A proline at the start of a helix offers a small nonpolar ledge in a largely polar site on this haloacid dehalogenase from Oscillospiraceae, the target of an 86-residue minibinder. All structures and binding outcomes described here were computed, and none was measured.

Target sequence: MKQTIFASDLDNTLIFSYKHALDTDLCVEYLDGKPQGYLPPTAPAMLEELMEKALFIPVTSRSVEQYLRIQFPLRCRPRYGAAANGGILLDGGAVDQVWRQESLELVRPWRQAMEEVLAAMEEQPQAKRFRMVDELFVFAACDGPQEALTLREKLRNRTPLDVEVTGRKVYCFPPSMHKGAAVDRLRARFGAERVICAGDSPIDRPMLERADVAIVPHGQLAQGLPCPERAVCGPGERFYEFVLRQAAARIE

Starting binder: SDYELEGRSLDEILEFLFAALSAVQSDHSDKDPSGVSPPNYKDLEYQARRVMKHLATTSYPDGEQTHRRELYAFAEDIAAAARALQ

Predicted complex (target, then binder):
């Protein structure tokens, strides 16, 4: 039996902000009683059908706490989720301690660099909020994309960490802590012969590079991917729905 | 203030467009939603059109013309989408 993994980013790939929700969309995340994250109304049925034939595993930069806020409908709830950029594997909501210890060993050579970057954030006016995430990487939030890019420029030649910008957020990852490494570990753990990946931003590129099928919102993210097959969303389609259709079409 | 486009490579301009687009899309993953503004589609459209103008009026080496045209098309798609959502 060949195992196929559907390894997908969450935010802006499968779930989306209340800011973009239609009345018919399904709320799956609350923070302090306020709706935050949504799925399309067709997603639970499509995911349930997909999950009969493939192993659905979210791979997200969300912290463990942020990931656990998402309440997938029971019919489509993934057993496994890779939070903290793939550094923490959750099994039914419980942390896989062997996986976590392996991740801590992978980042151990960069612990001092993470501590130094975290301290440097105190001196950077662009870093409005910053923290260590699950002991695996450093995160900062800026006021806008310009400030995030400025912060990245200030840090990128002063640290061995990979400094990545997504929107107004800055991630400082140990070089060993990226979604591509997560996909490699998932392939090994589950004996997968085929991986379908979906993502929407440069932080997803290491995962997309490991995919047999890459599902992306536009051609700029598809450019230079080595994978044999790509699905690129067109204008006038919601990417969150496109992802599920394209993944389902490639899972027999 | 606006992201400075003069002297930027095409790859740097692409990084800016990704960051600008993601900023409009992504804020619900923050721990504190009380600081979240409505999506600023007007600013997104403005930034995308500013990039379009820059790419149309700046000289690039012949070997970069395909990349420049593809980046212009991407900015144009962003501008159109942002306008439609206003």
């Amino acid at each position: 039996m060949k195992q196929t993994i559907f390894a997908s980013d969450l935010d802006n790939t499968l779930i989306f902000s209340y800011k973009h929700a239609l009345d018919t969309d399904l709320c799956v995340e609350y923070l302090d009683g306020k709706p935050q994250g949504y799925l399309p109304p067709t997603a639970p049925a499509m995911l349930e059908e997909l999950m009969e034939k493939a192993l659905f595993i979210p791979v997200t930069s969300r912290s463990v706490e942020q990931y656990l806020r998402i309440q997938f409908p029971l019919r489509c709830r993934p057993r496994y989720g890779a939070a903290a950029n793939g550094g923490i594997l959750l099994d039914g909501g419980a942390v896989d301690q062997v996986w976590r210890q392996e991740s801590l060993e992978l980042v151990r050579p960069w612990r001092q660099a993470m501590e130094e970057v975290l301290a440097a954030m105190e001196e950077q006016p662009q870093a409005k909020r910053f923290r260590m995430v699950d002991e695996l990487f450093v995160f900062a939030a800026c006021d806008g994309p310009q400030e995030a890019l400025t912060l990245r420029e200030k840090l990128r030649n002063r640290t061995p960490l990979d400094v990545e910008v997504t929107g107004r957020k800055v991630y400082c990852f140990p070089p060993s802590m990226h979604k591509g490494a997560a996909v490699d570990r998932l392939r090994a753990r589950f004996g997968a012969e085929r991986v379908i990946c979906a993502g929407d931003s440069p932080i997803d590129r290491p995962m997309l590079e490991r995919a047999d099928v890459a599902i992306v919102p536009h051609g700029q993210l598809a450019q230079g991917l080595p994978c044999p097959e790509r699905a690129v969303c067109g204008p006038g389609e919601r990417f969150y729905e496109f992802v599920l259709r394209q993944a389902a079409a490639r899972i027999e | 203030s606006d992201y400075e486009l003069e002297g930027r490579s095409l790859d740097e301009i692409l990084e800016f467009l990704f960051a600008a687009l993601s900023a409009v899309q992504s804020d619900h993953s923050d721990k504190d939603p009380s600081g979240v503004s409505p999506p600023n589609y007007k600013d997104l459209e403005y930034q995308a059109r500013r990039v379009m103008k820059h790419l149309a009026t700046t000289s690039y080496p012949d070997g970069e013309q395909t990349h420049r045209r593809e980046l212009y098309a991407f900015a144009e798609d962003i501008a159109a989408a942002a306008r439609a959502l206003q």

The binder's first helix lay across that proline, Pro145, and reached the target's Pro202, His218 and Gln220, where the third helix joined it. A long binder loop ran past target Tyr18 and Lys19. Each round was compared with the reference, the best design up to that point.

## Round 1: A19D and Y41A

With A19D and Y41A, the design was expected to be a weaker binder. Binder Ala19 had rested on target Pro145, and Tyr41 had hydrogen-bonded to target His20. The variant could not be placed reliably. Either a charge beside proline or the missing aromatic ring could have been responsible.

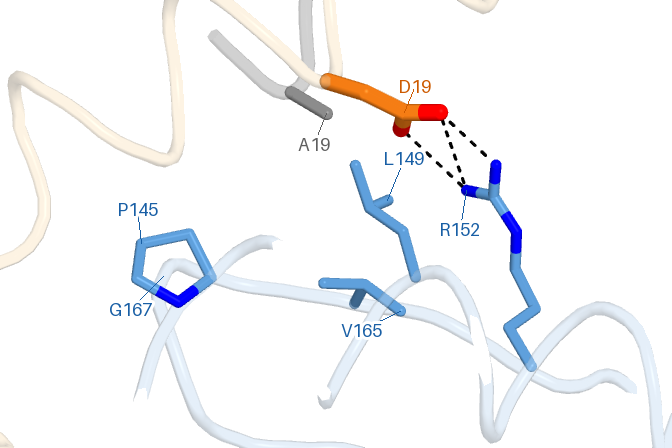
A19D near target Pro145 and Leu149, with the old side chain gray, the new one orange and target residues blue. Dashes in these pictures mark polar contacts in a single prediction; the description keeps to bonds found in a majority of the models.

## Round 2: D30E and S34D

The loop mutations D30E and S34D were expected to give a stronger binder, and both entered the reference. Asp30 had only grazed the target, whereas Glu30 formed a salt bridge with target Arg131, hydrogen-bonded to Gln66 and lay against Phe139. Its extra methylene plausibly brought the carboxylate within reach. Position 34 made no lasting contact either way, though neither mutation was tested alone.

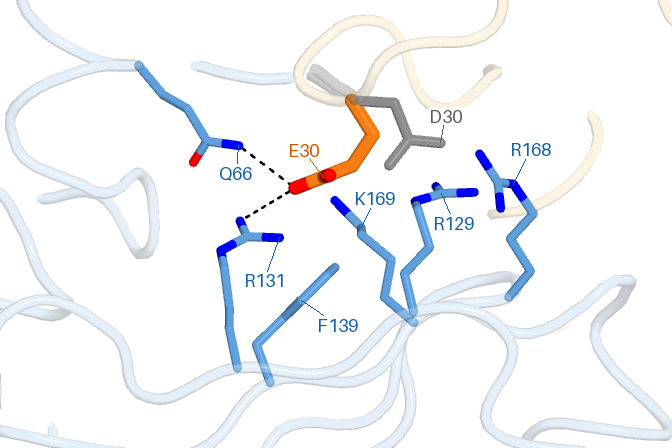
D30E among target Gln66, Arg131 and Phe139.

## Round 3: Y3R and F74W

A much weaker binder was expected from Y3R with F74W. Binder Tyr3 had covered target Gln146 and Leu149, while Phe74 had met target His218 and Gln220. No dependable pose emerged. Arginine may have suited the leucine surface poorly, or tryptophan may have been too bulky.

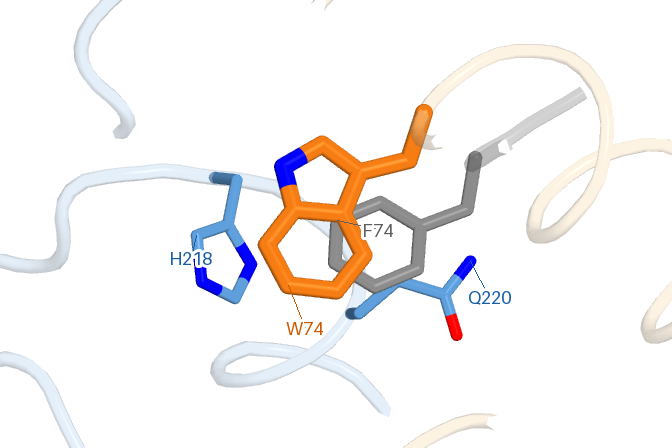
F74W beside target His218 and Gln220.

## Round 4: E15Q and L71N

The variant carrying E15Q and L71N was expected to be a weaker binder. Glu15's salt bridge to target Arg152 became a hydrogen bond, and binder Arg8 came near the like-charged target Arg156. These electrostatic costs may have outweighed Asn71's new hydrogen bond to target Gln220, which leucine had only brushed.

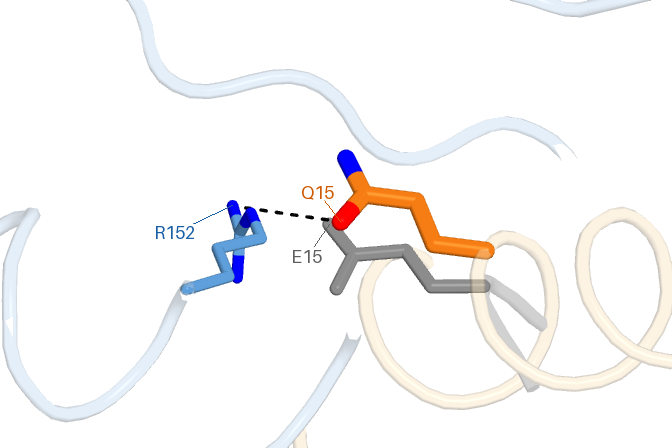
E15Q beside target Arg152.

## Round 5: F18Y and S37D

Together, F18Y and S37D were expected to make a weaker binder. Tyr18 kept phenylalanine's contacts with target Pro202 and His218 but lost Gln220, while Asp37 gained a backbone hydrogen bond to target Lys19. The added hydroxyl may have fitted poorly, although the new loop charge could also have mattered.

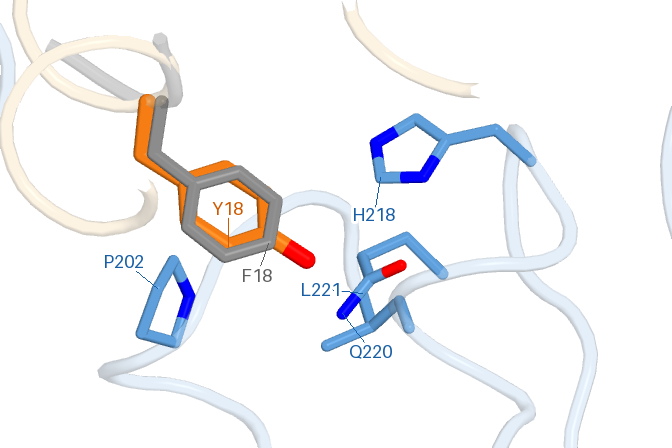
F18Y against target Pro202, His218 and Gln220.

## Round 6: F16L and Q25L

F16L and Q25L left predicted binding about the same and were not kept. Leu16 still touched target Leu149, and Leu25 preserved both the contact with target Asn12 and the backbone hydrogen bond to His20. The pose shifted, giving binder Asp34 a salt bridge to target Arg131 but costing binder Tyr41 its hydrogen bond to His20. Gains and losses perhaps cancelled.

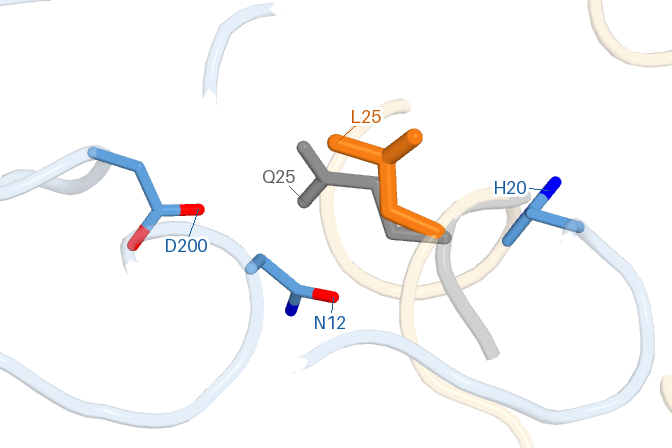
Q25L near target Asn12 and His20.

## Round 7: V24S and F74H

Combining V24S with F74H was expected to produce a far weaker binder. Val24 had made a backbone hydrogen bond to target His20, and Phe74 had leaned on target His218 and Gln220. Both replacements were more polar, suggesting lost hydrophobic packing, but the variant's placement was too uncertain to confirm this.

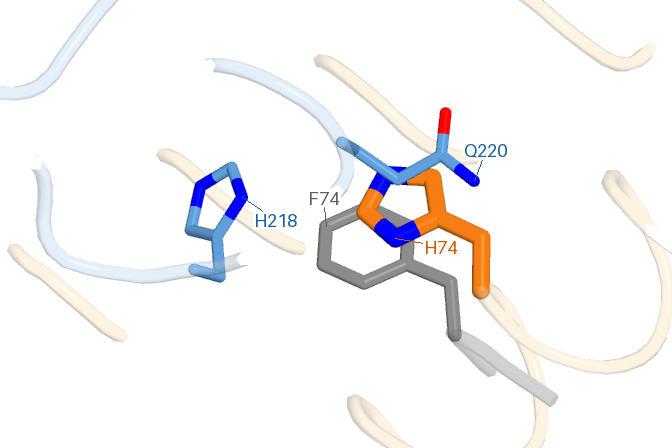
F74H near target His218 and Gln220, with the variant laid onto the earlier design's pose.

## Round 8: A19E and G35V

The A19E and G35V variant was expected to be a much weaker binder. Ala19 had sat at the edge of contact with target Pro145, Leu149 and Val165, and Gly35 had bonded through the backbone to target Tyr18. No convincing pose was found. As in round 1, an acid may have suited that nonpolar patch badly, though valine could also have strained the loop.

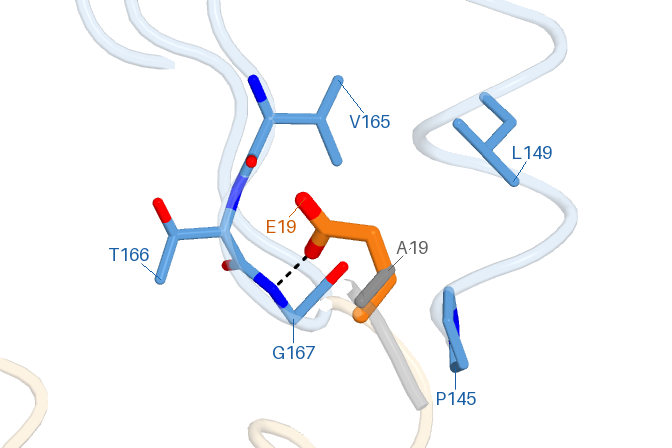
A19E among target Pro145, Leu149 and Val165.

## Round 9: S22Q and A23Q

For S22Q with A23Q, the expectation was a far weaker binder. The small Ser22 and Ala23 had fitted against target Thr166 and Pro145, respectively. Two long glutamines may have held the first helix away, although there was no trustworthy pose to inspect.

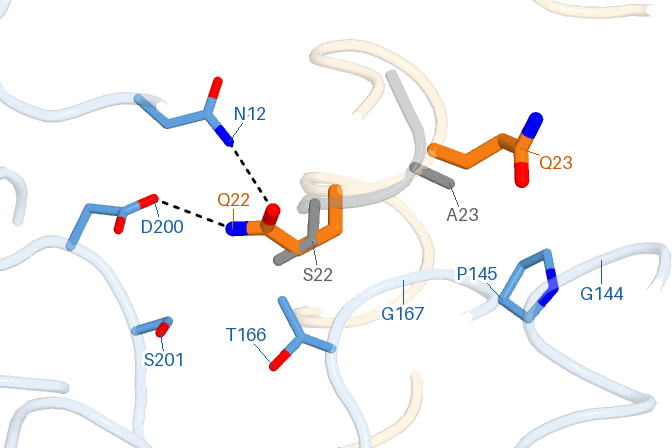
S22Q and A23Q near target Pro145, Thr166 and Gly167.

## Round 10: E70L and F74T

E70L and F74T, both in the third helix, were expected to yield a much stronger binder, which became the reference. Leu70 packed against target Gln220, replacing glutamate's hydrogen bonds to Gln220 and Gln223. Thr74 traded phenylalanine's packing for a hydrogen bond to Gln220. The binder also moved, settling its Phe16 and Ala19 onto target Pro145. Either mutation, or the resulting movement, could explain the gain.

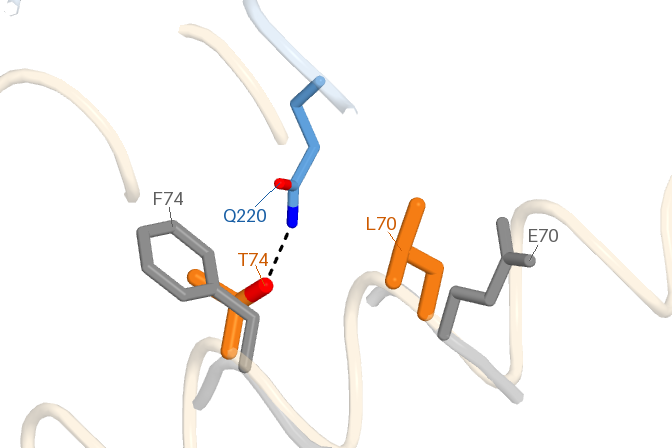
F74T and E70L around target Gln220, with the old binder laid onto the new pose.

## Round 11: S26A and L85G

A weaker binder was expected after S26A and L85G. Ser26's hydrogen bond to target Asn12 disappeared, as did Leu85's contact with target His20. Farther away, binder Arg8 lost its salt bridge to target Glu153. Trimming the two side chains probably removed useful support, and glycine may also have loosened the helix end.

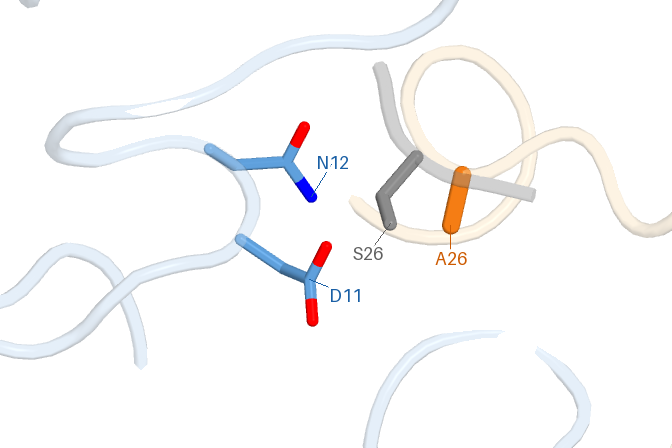
S26A beside target Asp11 and Asn12.

## Round 12: H28Y and L44M

With H28Y and L44M, the design was expected to be a far weaker binder. Tyr28 engaged the target more than histidine had, hydrogen-bonding to its Asp11 and Tyr18, while Met44 kept leucine's contact with target Pro145. These local contacts did not explain the result. A shift in pose might, since binder Ser1, Tyr3 and Arg8 lost their respective contacts with target Gln146, Leu149 and Glu153.

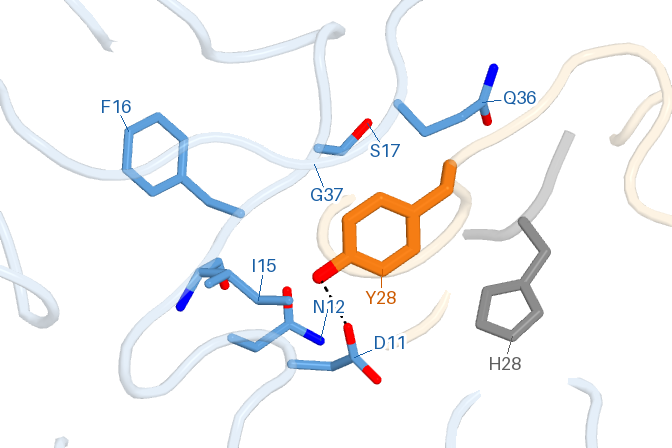
H28Y among target Asp11, Ser17 and Gln36.

## Round 13: A20L and T74F

A20L and the reversion T74F were expected to make a stronger binder, and both were carried forward. Leu20 lay against target Pro145, which alanine had scarcely reached, and Phe74 exchanged threonine's hydrogen bond for renewed packing against target His218 and Gln220. Added nonpolar contact at either spot plausibly helped. The result also cautioned against crediting threonine for round 10.

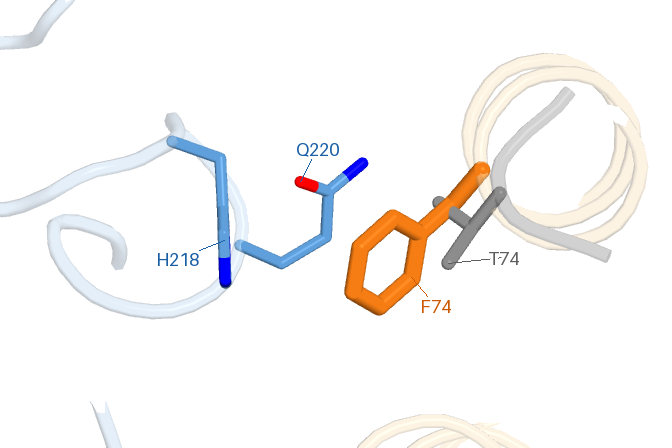
T74F beside target His218 and Gln220.

## Round 14: F18M and G35A

F18M with G35A was expected to bind about as well as the reference, which stayed in place. Met18 held target Pro202 and Gln220 but lost His218, and Ala35 retained the backbone hydrogen bond to target Arg129. A flexible hydrophobic chain apparently could stand in for the ring.

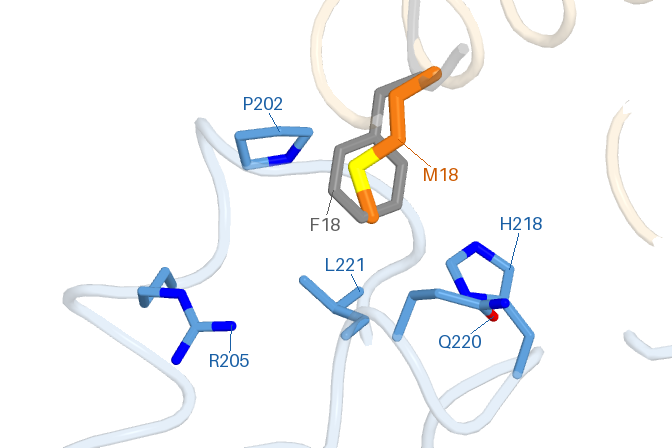
F18M near target Pro202, His218 and Gln220.

## Round 15: A23H and S37W

The pair A23H and S37W was expected to give a weaker binder. His23 kept alanine's contacts with target Pro145, Gly167 and Arg168, but Trp37 lost serine's backbone hydrogen bond to Arg168. Binder Asp32 also lost its salt bridge to target Arg69, suggesting that added bulk at one or both positions disturbed the loop.

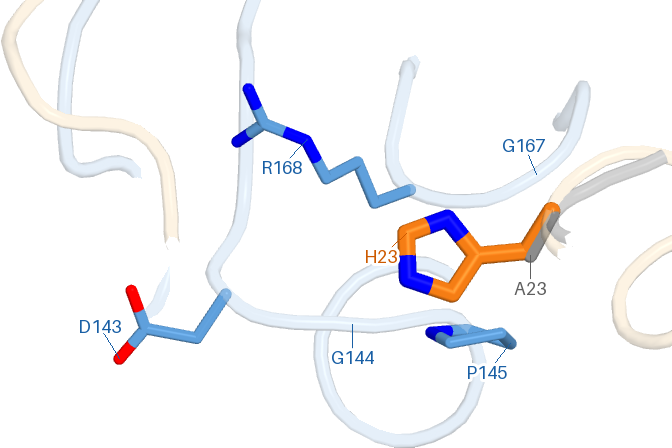
A23H against target Pro145, Gly167 and Arg168.

## Round 16: D27N and K31G

After D27N and K31G, expected binding was essentially unchanged, and neither mutation was kept. Asn27 hydrogen-bonded to target Ser17 and the backbone of Gln36, both only skimmed by aspartate. Gly31 gave up most of lysine's contact with target Leu31 and Asp32, possibly offsetting that gain.

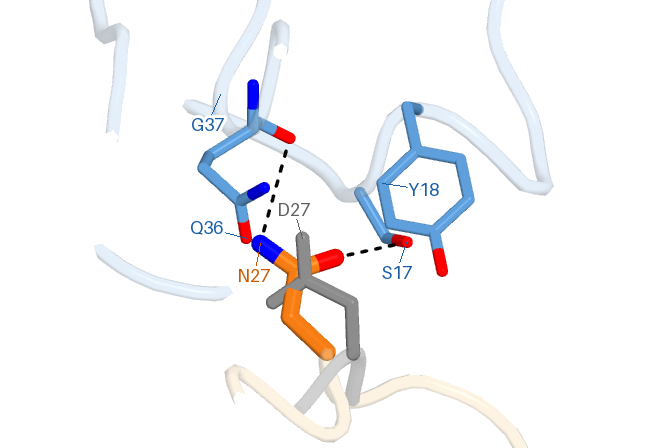
D27N near target Ser17, Tyr18 and Gln36.

## The best design and the target's preferences

The best design came from round 13 and differed from the start by A20L, D30E, S34D and E70L. It was expected to be a much stronger binder than the starting design, and its interface was modelled with confidence.

Final binder: SDYELEGRSLDEILEFLFALLSAVQSDHSEKDPDGVSPPNYKDLEYQARRVMKHLATTSYPDGEQTHRRLLYAFAEDIAAAARALQ

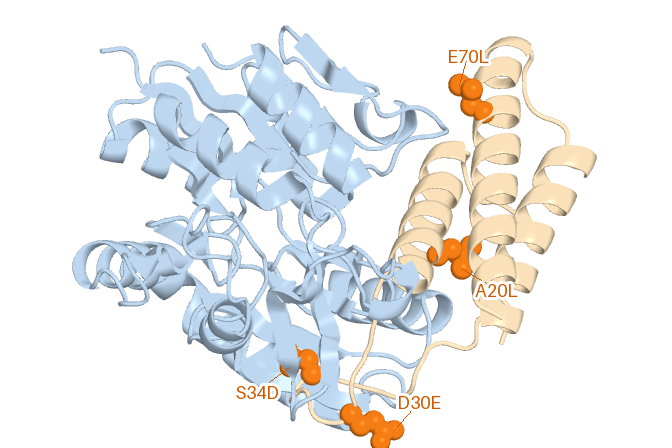
The whole final complex, with the target pale blue, the binder pale orange and side chains that differ from the start as orange spheres.

The predictions favored hydrophobic cover on two target patches. Pro145 was met by binder Leu20, Ala23 and Leu44. The patch formed by target Pro202, His218 and Gln220 took binder Leu14, Phe18 and Phe74, with methionine tolerated at 18 and threonine workable at 74. Leucine at binder position 70 accompanied the largest predicted gain, although it was not among the final contacts.

In the binder loop, the predictions favored acidic side chains facing target arginines. In the final model, binder Asp32 and Asp34 paired with target Arg69 and Arg131, while binder Glu30 and its neighbours made backbone hydrogen bonds to target Arg129. Near the binder's amino terminus, Tyr3 and Arg8 supplied a ring for target Leu149 and a positive charge for target Glu153.

The predictions disfavored variants with acids at binder position 19, larger residues at 22 and 23, tyrosine at 18 or 28, tryptophan or histidine at 74, or aspartate or tryptophan at 37. Because every mutation came paired with another, these remain inferences. Overall, they favored filling out nonpolar contact while preserving the loop and amino-terminal contacts, since extra hydrogen bonds alone did not reliably improve expected binding.